The surface of the BPSL0067 family protein that this nanobody covers is a patch of strands and loops, with exposed aromatic and proline side chains lying close to positively charged and hydrogen-bonding groups. Both the structures and the binding outcomes described here came out of calculations; nothing was measured at the bench. Residues are numbered sequentially along each chain as shown, not by an antibody scheme.

Target sequence: MSYVAANPEAYEGKKVGSGQCVAYVQIAANAPGTGTWKEGIKVIGSQPGTIAKGTVIATFVNGHYPNLSTGNHAAIYLSHDSAGIKVLDQWSGHPVTPRLISPHGGQGSASNDADAFSVVE

Starting nanobody sequence: QVQLVESGGGLVRTGGSLRLSCAASGSISRYDEMKWYRQAPGLQREWIATIFYDGETDYASSVEGRFTGSRENEETVYLYLNNLEPEDTAVYYCEVHSVRTWKTYWGQGTQVTVSS

Predicted complex (target, then binder):
């Protein structure tokens, strides 16, 4: 159902595949092509411990991962609480690093708003 | 294990500008994102900007085009406030979530007051 990386930290500090966010999760968690991704549960609002560490999460529009140049993102989930989602992710020019994605209630870019992320199924 | 100190606030007239600084010390990684929030009297704290480790900045719609964030180094970020309006009156806070400690730290804030 979901896609889970067994050892997501092994990639820390490295450029994975193309260096885009999707390449990391596809390589680390064997996630399929983005056209097949379905929106699972919202990360924010679920109980901590419901989502396994290493689970692929992403932003969705109408239940689908949009194939846009900006405004969409995929990451590896580590944990979450009311302050946001702890992830490992990469994007162009930014190797795989840990970060906290804070909730911003739909303000700013979806890629930087914890409220925009759901589990990839 | 992280301390944050904001500075640069003050009283300005409508249309004026200020530069806010946030200096961090302690368990800081070069990858830690530094964020700006503000809190007007009687309102909840509002996220206004996130400054990434390479200096890229994401903004809340309420300040986009008027405020500019920048990163000087691992420990210091700025927020340039331009075209200030009375509605921008607030205490401005910086915040970091340290990836070394996995804890969120806040500064004590710096007051910005915009007179009409």
């Amino acid at each position: 159902m979901s896609y889970v990386a067994a050892n997501p930290e092994a990639y820390e500090g490295k450029k994975v595949g193309s260096g885009q966010c999707v390449a990391y999760v596809q390589i680390a968690a064997n996630a399929p092509g983005t056209g097949t991704w379905k929106e699972g549960i919202k990360v924010i609002g679920s109980q901590p411990g419901t989502i396994a560490k290493g689970t692929v999460i992403a932003t969705f529009v109408n239940g689908h991962y949009p194939n846009l140049s900006t405004g969409n993102h995929a990451a590896i989930y580590l944990s979450h609480d009311s302050a946001g989602i702890k992830v490992l992710d990469q994007w162009s020019g930014h190797p795989v690093t840990p970060r906290l994605i804070s909730p911003h209630g739909g303000q700013g870019s979806a890629s930087n708003d914890a409220d925009a992320f759901s589990v990839v199924e | 294990q992280v301390q944050l100190v904001e500075s640069g606030g003050g009283l300005v007239r409508t249309g004026g500008s200020l530069r806010l600084s946030c200096a961090a010390s302690g368990s800081i990684s070069r990858y830690d994102e530094m964020k700006w929030y503000r809190q007007a009297p009687g309102l909840q704290r509002e996220w206004i900007a996130t400054i990434f480790y390479d200096g890229e900045t994401d903004y809340a719609s309420s300040v986009e085009g008027r405020f500019t964030g920048s990163r000087e180094n691992e420990e210091t970020v700025y927020l340039y406030l331009n075209n200030l309006e009375p509605e921008d009156t607030a205490v401005y806070y910086c915040e970091v979530h340290s990836v070394r400690t996995w804890k969120t730290y806040w500064g004590q804030g710096t007051q910005v007051t915009v007179s009409s």

On the target, the strand part of the patch comprised Leu78, Lys86, Thr97, Pro98, Arg99 and Leu100; the loops added Trp91, Gly93, His94, Pro95, Ser102, His104, Gln107, Gly108, Ser109 and Asn112. In the starting binder, CDR1 placed Tyr31 against Thr97, Glu33 in a salt bridge with Arg99, and Lys35 in a hydrogen bond with Ser102. CDR2 brought Phe52 to Trp91 and Asn112, Tyr53 and Asp54 to His94, and Asp58 to Ser109 and Asn112. In CDR3, His97 met Leu100, Val99 met Pro98, and Trp102 covered Leu78, Lys86 and Pro98. Framework residues Trp47 and Ser61 held the edge around Gln107. This was the first running best.

The first design carried Y31M/D58H. The substitution was predicted to reduce affinity for the target. In the running best, CDR1 Tyr31 lay on Thr97, while CDR2 Asp58 hydrogen-bonded to Asn112 and to the backbone of Ser109. No trustworthy placement was obtained for Met31 or His58, so their new contacts could not be read. One plausible reason was the loss of the acidic group at 58, but the two mutations were not separated. Tyr31 and Asp58 were kept.

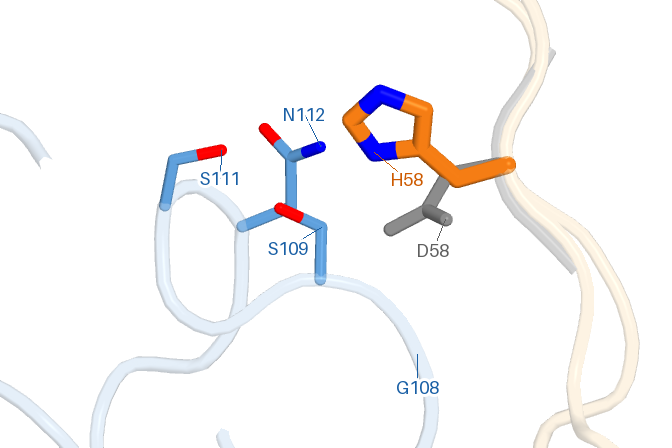
Close-up of D58H laid onto the earlier design's pose, with the old side chain in gray, the new one in orange and target residues Gly108, Ser109, Ser111 and Asn112 in blue. Each close-up shows one of several predicted models, with close polar atoms joined by dashes; the text counts only contacts that most of the models share.

The next design changed one CDR2 residue, F52M. Given F52M, the variant was expected to surpass the running best in binding the target. Phe52 had packed on Trp91 and Asn112; Met52 made only light contact with those two and with Arg99. Elsewhere, the binder's Trp102 picked up Leu100 and let go of Leu78. These contacts did not explain the gain, though methionine's flexible side chain may simply have settled more easily beside Trp91. Met52 was carried forward in the new running best.

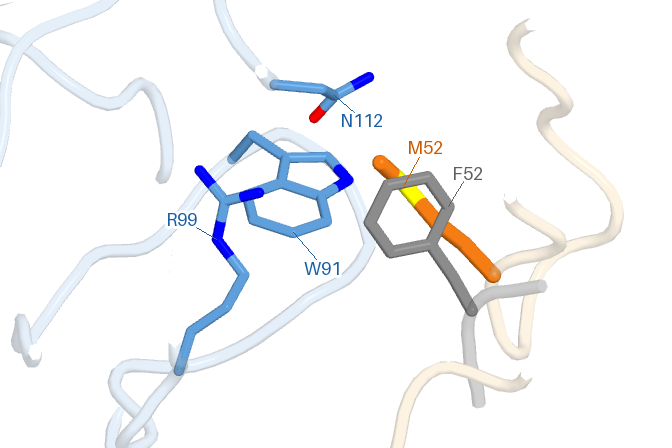
Close-up of F52M with target residues Trp91, Arg99 and Asn112.

Then came Y59G, at the end of CDR2. Log: mut=Y59G vs ref=the running best -> predicted equivalent. Tyr59 had made no more than a glancing contact with Gly108, and Gly59 did the same. The whole aromatic side chain could be removed without a predicted cost, which suggested that it had contributed little to binding. The running best was left unchanged, with Tyr59 in place.

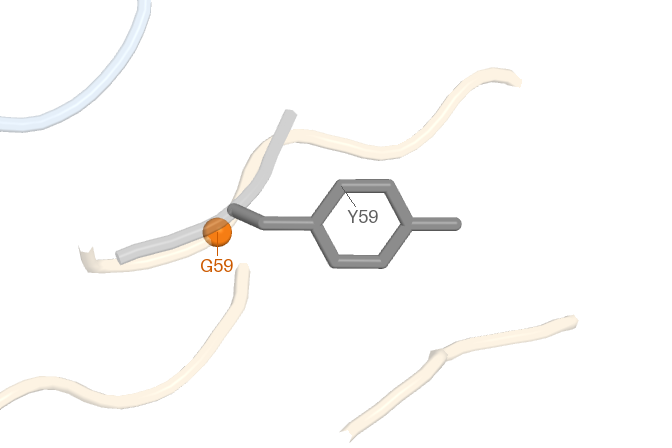
Close-up of Y59G, where no target residue is near enough to be drawn.

A double design followed, Y31I/W102Y, pairing a CDR1 mutation with one in CDR3. Variant Y31I/W102Y -> predicted affinity loss. In the running best, Tyr31 sat against Pro95 and Thr97, and Trp102 spread over Lys86, Pro98, Arg99 and Leu100. Neither replacement could be placed reliably. Both were smaller than the residues they replaced, so lost packing surface was a reasonable suspicion, but the result could not be assigned to either one. Tyr31 and Trp102 stayed.

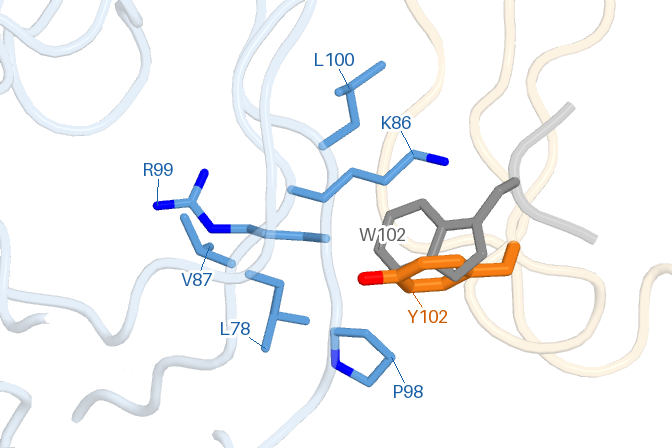
Close-up of W102Y with target residues Leu78, Lys86, Val87, Pro98, Arg99 and Leu100.

The next design combined Y53F in CDR2 with V99T in CDR3. LOG variant=Y53F/V99T outcome: binder likely much tighter than the running best, by prediction. The side chain of Tyr53 had hydrogen-bonded to the backbone of Gly93 and packed on His94. Phe53 gave up that hydrogen bond and instead packed on Trp91, Gly93 and His94. Thr99 kept the contacts of Val99 with Pro98 and Arg99, while Trp102 lost Leu100. The broader apolar packing of Phe53 may have helped, but the credit belonged to the pair. Phe53 and Thr99 both joined the running best.

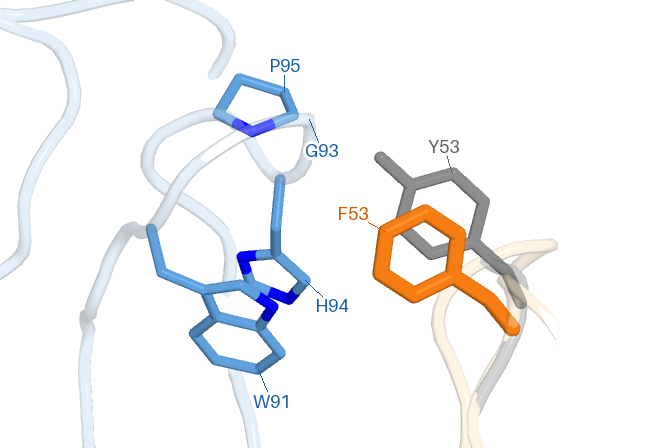
Close-up of Y53F with target residues Trp91, Gly93, His94 and Pro95.

Two CDR3 mutations were tried next, H97N/T99I. The substitution was predicted to reduce affinity for the target by a large margin. His97 had packed on Leu100; Asn97 still did, and added a hydrogen bond to Ser102. Ile99 kept Pro98 but lost Arg99. Trp102 regained Leu100, whereas Phe53, some distance away in CDR2, lost Trp91 and Gly93. That loss of aromatic packing may have mattered more than the new hydrogen bond, though the size of the drop was not obvious from the contacts. His97 and Thr99 were retained.

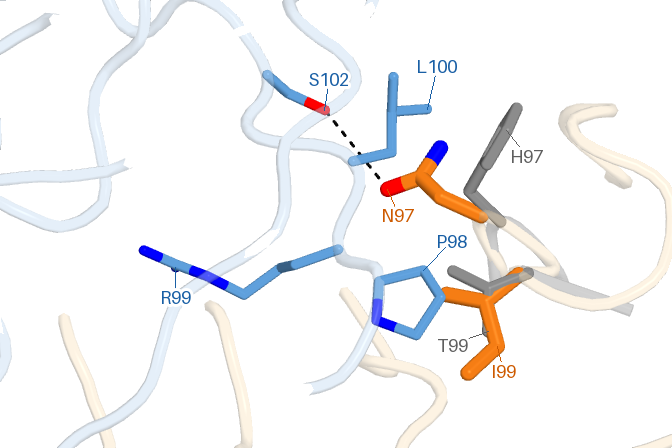
Close-up of T99I and H97N with target residues Pro98, Arg99, Leu100 and Ser102.

Another CDR3 pair was T99F/W102Y. Given T99F/W102Y, the variant was expected to fall far short of the running best in binding the target. Thr99 had packed on Pro98 and Arg99, and Trp102 on Lys86, Pro98 and Arg99. Phe99 reached Lys86, Pro98, Arg99 and Leu100, with a backbone hydrogen bond to Lys86. Tyr102 moved to Ser79, His80 and Asp81, hydrogen-bonding around Ser79 and His80, while still touching Lys86 and Leu100. The whole binder shifted: Tyr31 left His94 and Pro95 for Pro98, and Glu33 no longer packed on Arg99. The bulk of Phe99 may have helped force the shift, but the pair was not separated. New contacts did not make up for the displaced ones, and the running best stood.

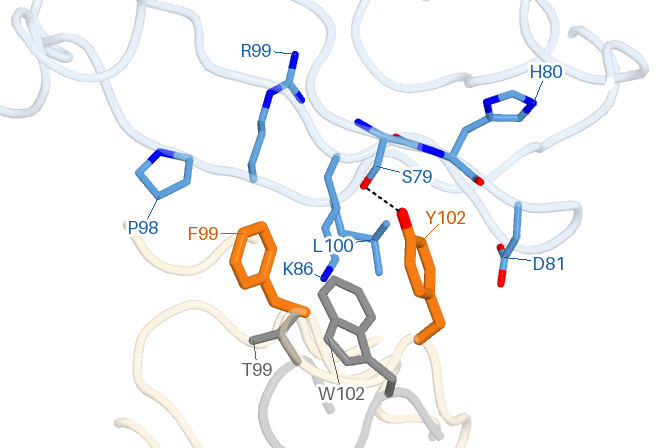
Close-up of W102Y and T99F, the old binder laid onto the new pose, with target residues Ser79, His80, Asp81, Lys86, Pro98, Arg99 and Leu100.

The following design mutated CDR1 alone, K35Y. Log: mut=K35Y vs ref=the running best -> predicted much worse. Lys35 had hydrogen-bonded to Ser102. The side chain of Tyr35 bonded to the backbone of Leu100 instead, and the binder's His97 took up a hydrogen bond to Ser102. Hydrogen bonding was therefore rearranged rather than abolished, and the contacts did not account for so large a drop. The loss of lysine's positive charge was one possible factor. Lys35 was kept.

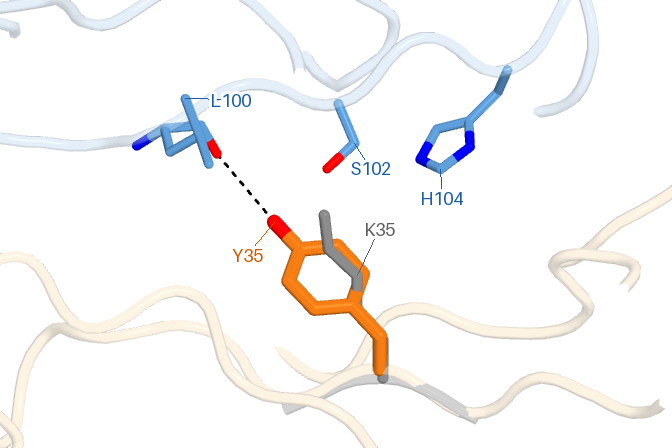
Close-up of K35Y with target residues Leu100, Ser102 and His104.

D58N then tested the CDR2 acid by itself. Variant D58N -> predicted affinity loss. Asp58 had packed on Gly108 and Ser109, and its side chain had bonded to the backbone of Ser109 and to Asn112. Asn58 retained only the bond to the Ser109 backbone. Tyr31 also lost His94, and Phe53 lost Trp91. Because asparagine is close to aspartate in size, the missing negative charge was the likeliest cause. Asp58 remained.

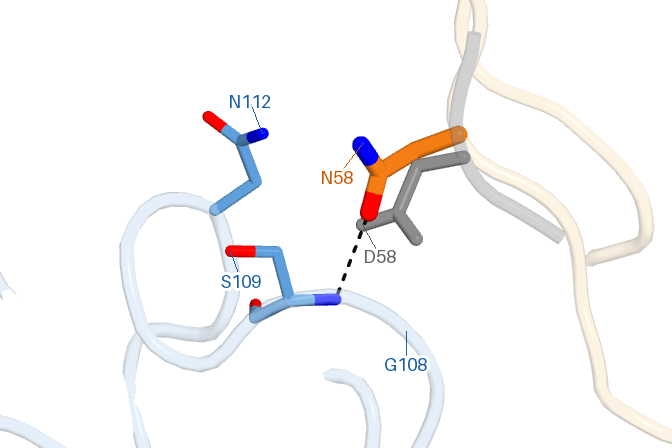
Close-up of D58N with target residues Gly108, Ser109 and Asn112.

Two CDR1 residues changed together in Y31Q/K35N. LOG variant=Y31Q/K35N outcome: binder likely much looser than the running best, by prediction. Tyr31 had packed on His94, Pro95 and Thr97; Gln31 merely brushed Thr97. Lys35 had hydrogen-bonded to Ser102; Asn35 was left with faint contacts to Ser102 and His104. Trp47 and Asp54 gained hydrogen bonds to His104 and His94, but Glu33 lost its packing on Arg99, Phe53 lost Gly93, and Asp58 lost its bond to Asn112. Replacing an aromatic ring with a polar chain plausibly cost packing at 31, although the share due to each mutation was unknown. Tyr31 and Lys35 were kept.

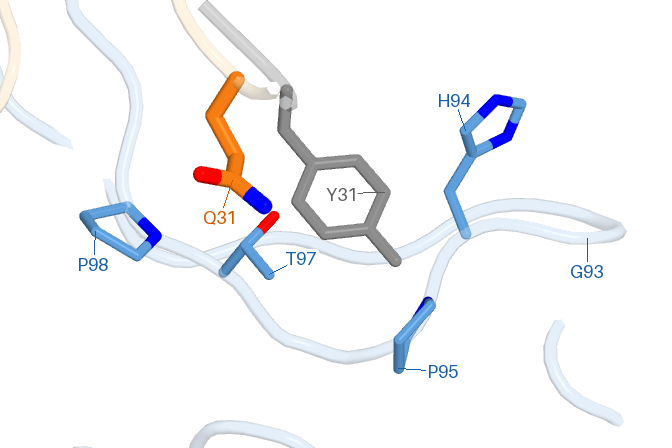
Close-up of Y31Q with target residues Gly93, His94, Pro95, Thr97 and Pro98.

The design after that returned to CDR2 with M52I. The M52I substitution was predicted to reduce affinity for the target. Met52 and Ile52 both packed on Trp91, but with isoleucine the neighboring Phe53 lost its own contact there. The branched, stiffer side chain may have fitted less well beside Phe53. Met52 stayed in the running best.

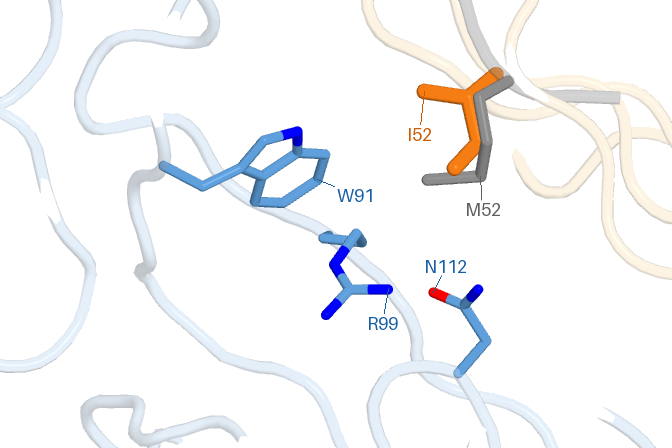
Close-up of M52I with target residues Trp91, Arg99 and Asn112.

F53W/D58S altered two CDR2 positions. Given F53W/D58S, the variant was expected to fall far short of the running best in binding the target. Phe53 had packed on Trp91, Gly93 and His94; Trp53 held the last two and lost Trp91. Ser58 kept the bond to the Ser109 backbone, but not the packing on Gly108 and Ser109 or the bond to Asn112. Serine's shorter, uncharged side chain was a likely part of the problem, though the effect of Trp53 could not be isolated. Phe53 and Asp58 were retained.

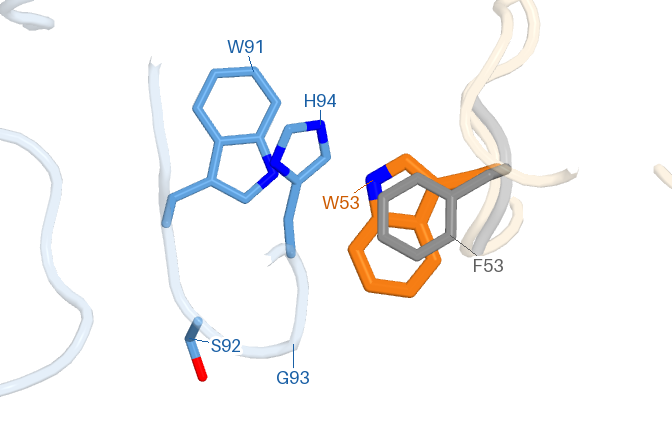
Close-up of F53W with target residues Trp91, Ser92, Gly93 and His94.

The next design joined CDR1 and CDR3 mutations, E33H/H97F. Log: mut=E33H/H97F vs ref=the running best -> predicted better. Glu33 had packed on Arg99 and formed a salt bridge with it. His33 gave up the salt bridge and packed on Trp91 and Arg99. His97 had touched only Leu100, whereas Phe97 covered Lys86, Arg99 and Leu100. Trp102 gained Leu78, and Phe53 lost Gly93. Added aromatic packing may have outweighed the lost charge pairing, with the credit shared between the two mutations. His33 and Phe97 were carried into the new running best.

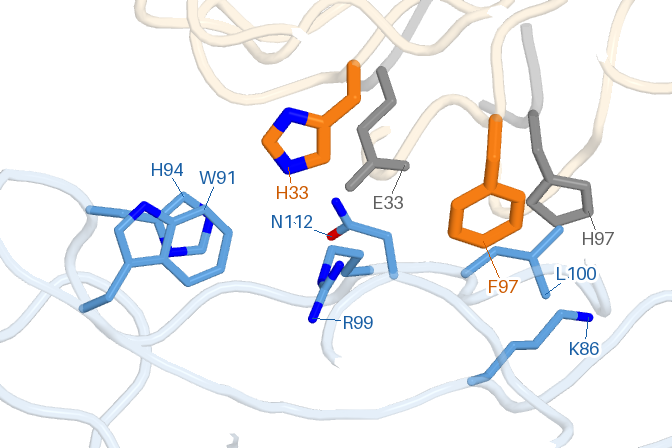
Close-up of E33H and H97F with target residues Lys86, Trp91, His94, Arg99, Leu100 and Asn112.

T99Y was tried alone in CDR3. Variant T99Y -> predicted affinity loss. Thr99 had packed on Pro98; Tyr99 reached Glu12, Thr97 and Pro98. Phe53 gained Gly93 and Phe97 gained Pro98, but Trp47 lost Gly108 and Trp102 lost Lys86. The larger side chain made more contacts of its own, yet its bulk may have disturbed those of its neighbors. Thr99 stayed.

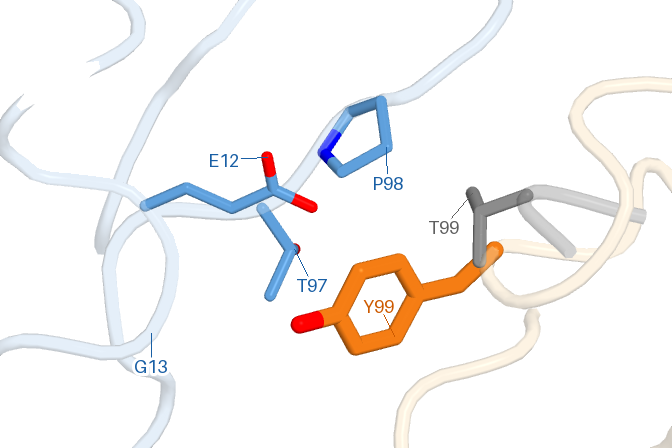
Close-up of T99Y with target residues Glu12, Gly13, Thr97 and Pro98.

CDR2 was revisited with F53M. LOG variant=F53M outcome: binder likely looser than the running best, by prediction. Phe53 and Met53 both packed on His94, but Met52 lost its contact with Trp91. The flexible methionine lacked the flat aromatic face of phenylalanine, a plausible reason for the drop. Phe53 was kept.

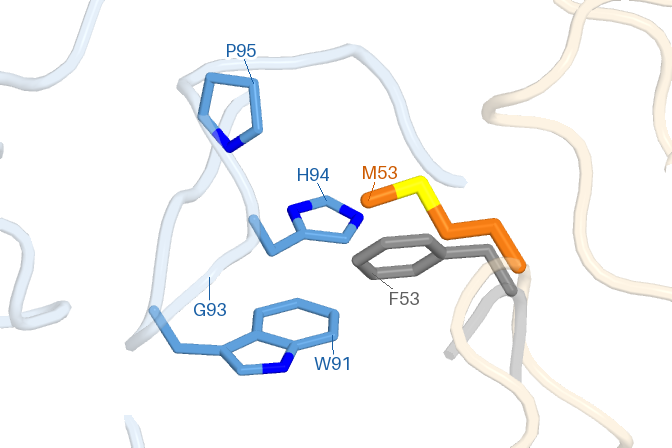
Close-up of F53M with target residues Trp91, Gly93, His94 and Pro95.

F53L/T99D paired CDR2 with CDR3. The substitution was predicted to reduce affinity for the target by a large margin. Phe53 had packed on His94, while Leu53 held no lasting contact with the target. Asp99 still packed on Pro98. The Lys35 side chain gained a hydrogen bond to the backbone of Leu100, but Trp47 lost Gly108 and Met52 lost Trp91. The missing ring at 53 was a likely contributor; what Asp99 did could not be told from this design. The running best was unchanged.

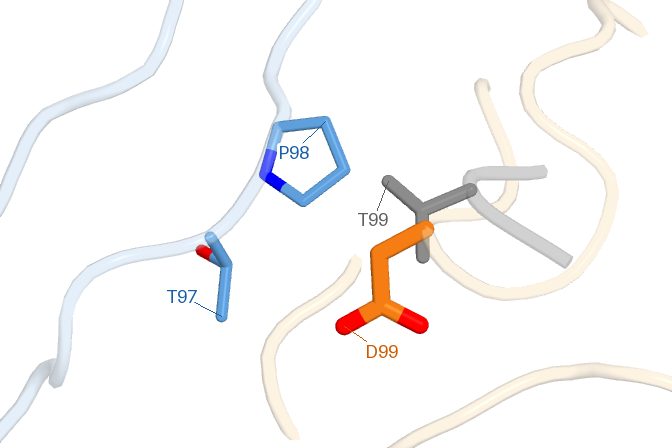
Close-up of T99D with target residues Thr97 and Pro98.

F53L was then made by itself. Given F53L, the variant was expected to fall far short of the running best in binding the target. Leu53 did pack on His94 this time, but His33 lost Arg99 and Met52 lost Trp91. Leucine alone was thus enough for a large predicted loss, probably because it is smaller and not aromatic. That did not clear Asp99 of a part in the previous design. Phe53 was retained.

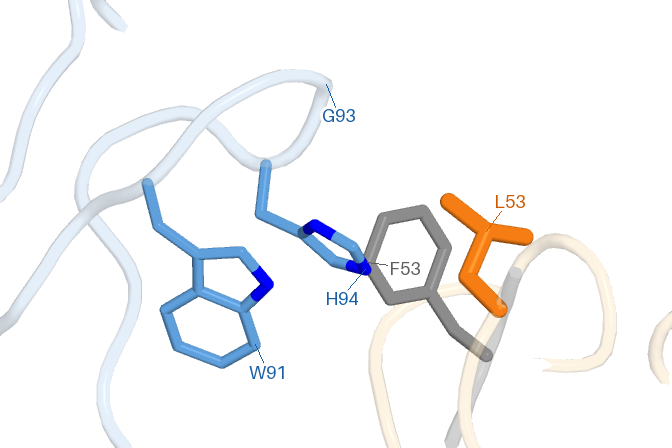
Close-up of F53L with target residues Trp91, Gly93 and His94.

The best design overall was therefore the one reached with E33H/H97F. It differed from the starting nanobody by E33H, F52M, Y53F, H97F and V99T, and was predicted to bind far better.

Final nanobody sequence: QVQLVESGGGLVRTGGSLRLSCAASGSISRYDHMKWYRQAPGLQREWIATIMFDGETDYASSVEGRFTGSRENEETVYLYLNNLEPEDTAVYYCEVFSTRTWKTYWGQGTQVTVSS

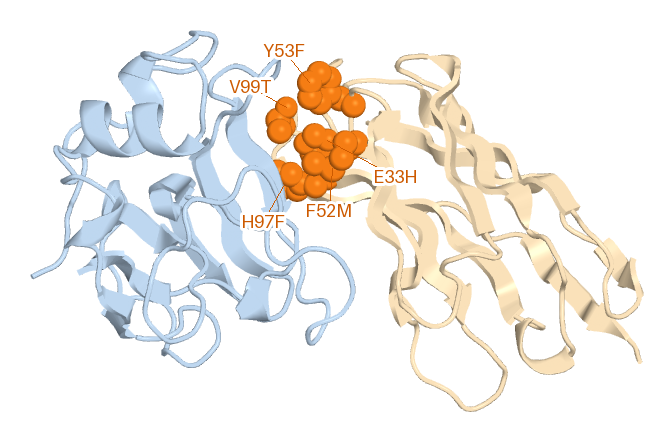
The whole final complex, with the target in pale blue, the binder in pale orange and the side chains that differ from the start as orange spheres.

Taken together, the predictions favored a binder with aromatic packing at its center and a few well-placed polar groups around it. Position 53 wanted phenylalanine against His94: methionine and leucine each lost ground alone, while tyrosine and tryptophan compared poorly only in designs with a second change. Methionine suited 52, beside Trp91, better than phenylalanine or isoleucine. Aspartate belonged at 58, facing Ser109 and Asn112; asparagine alone was worse, and histidine and serine failed in pairs. Lysine was favored at 35, near Ser102, with tyrosine clearly worse alone.

Other lessons were less certain. Tyr31, against Pro95 and Thr97, and Trp102, over Leu78, Lys86 and Pro98, looked worth keeping, but their replacements were tested only in pairs. His33 and Phe97 improved the prediction together, packing around Trp91, Arg99, Leu100 and Lys86. At 99, beside Pro98, small threonine was preferred: tyrosine was worse alone, and isoleucine, phenylalanine and aspartate appeared only in losing pairs. Position 59 seemed free to vary, at least to glycine. Trp47 and Ser61, which held the Gln107 edge, were never tested. The changes to avoid were those that removed the ring at 53 or the acid at 58, or put bulk at 99; new contacts there or elsewhere did not reliably repay what was lost.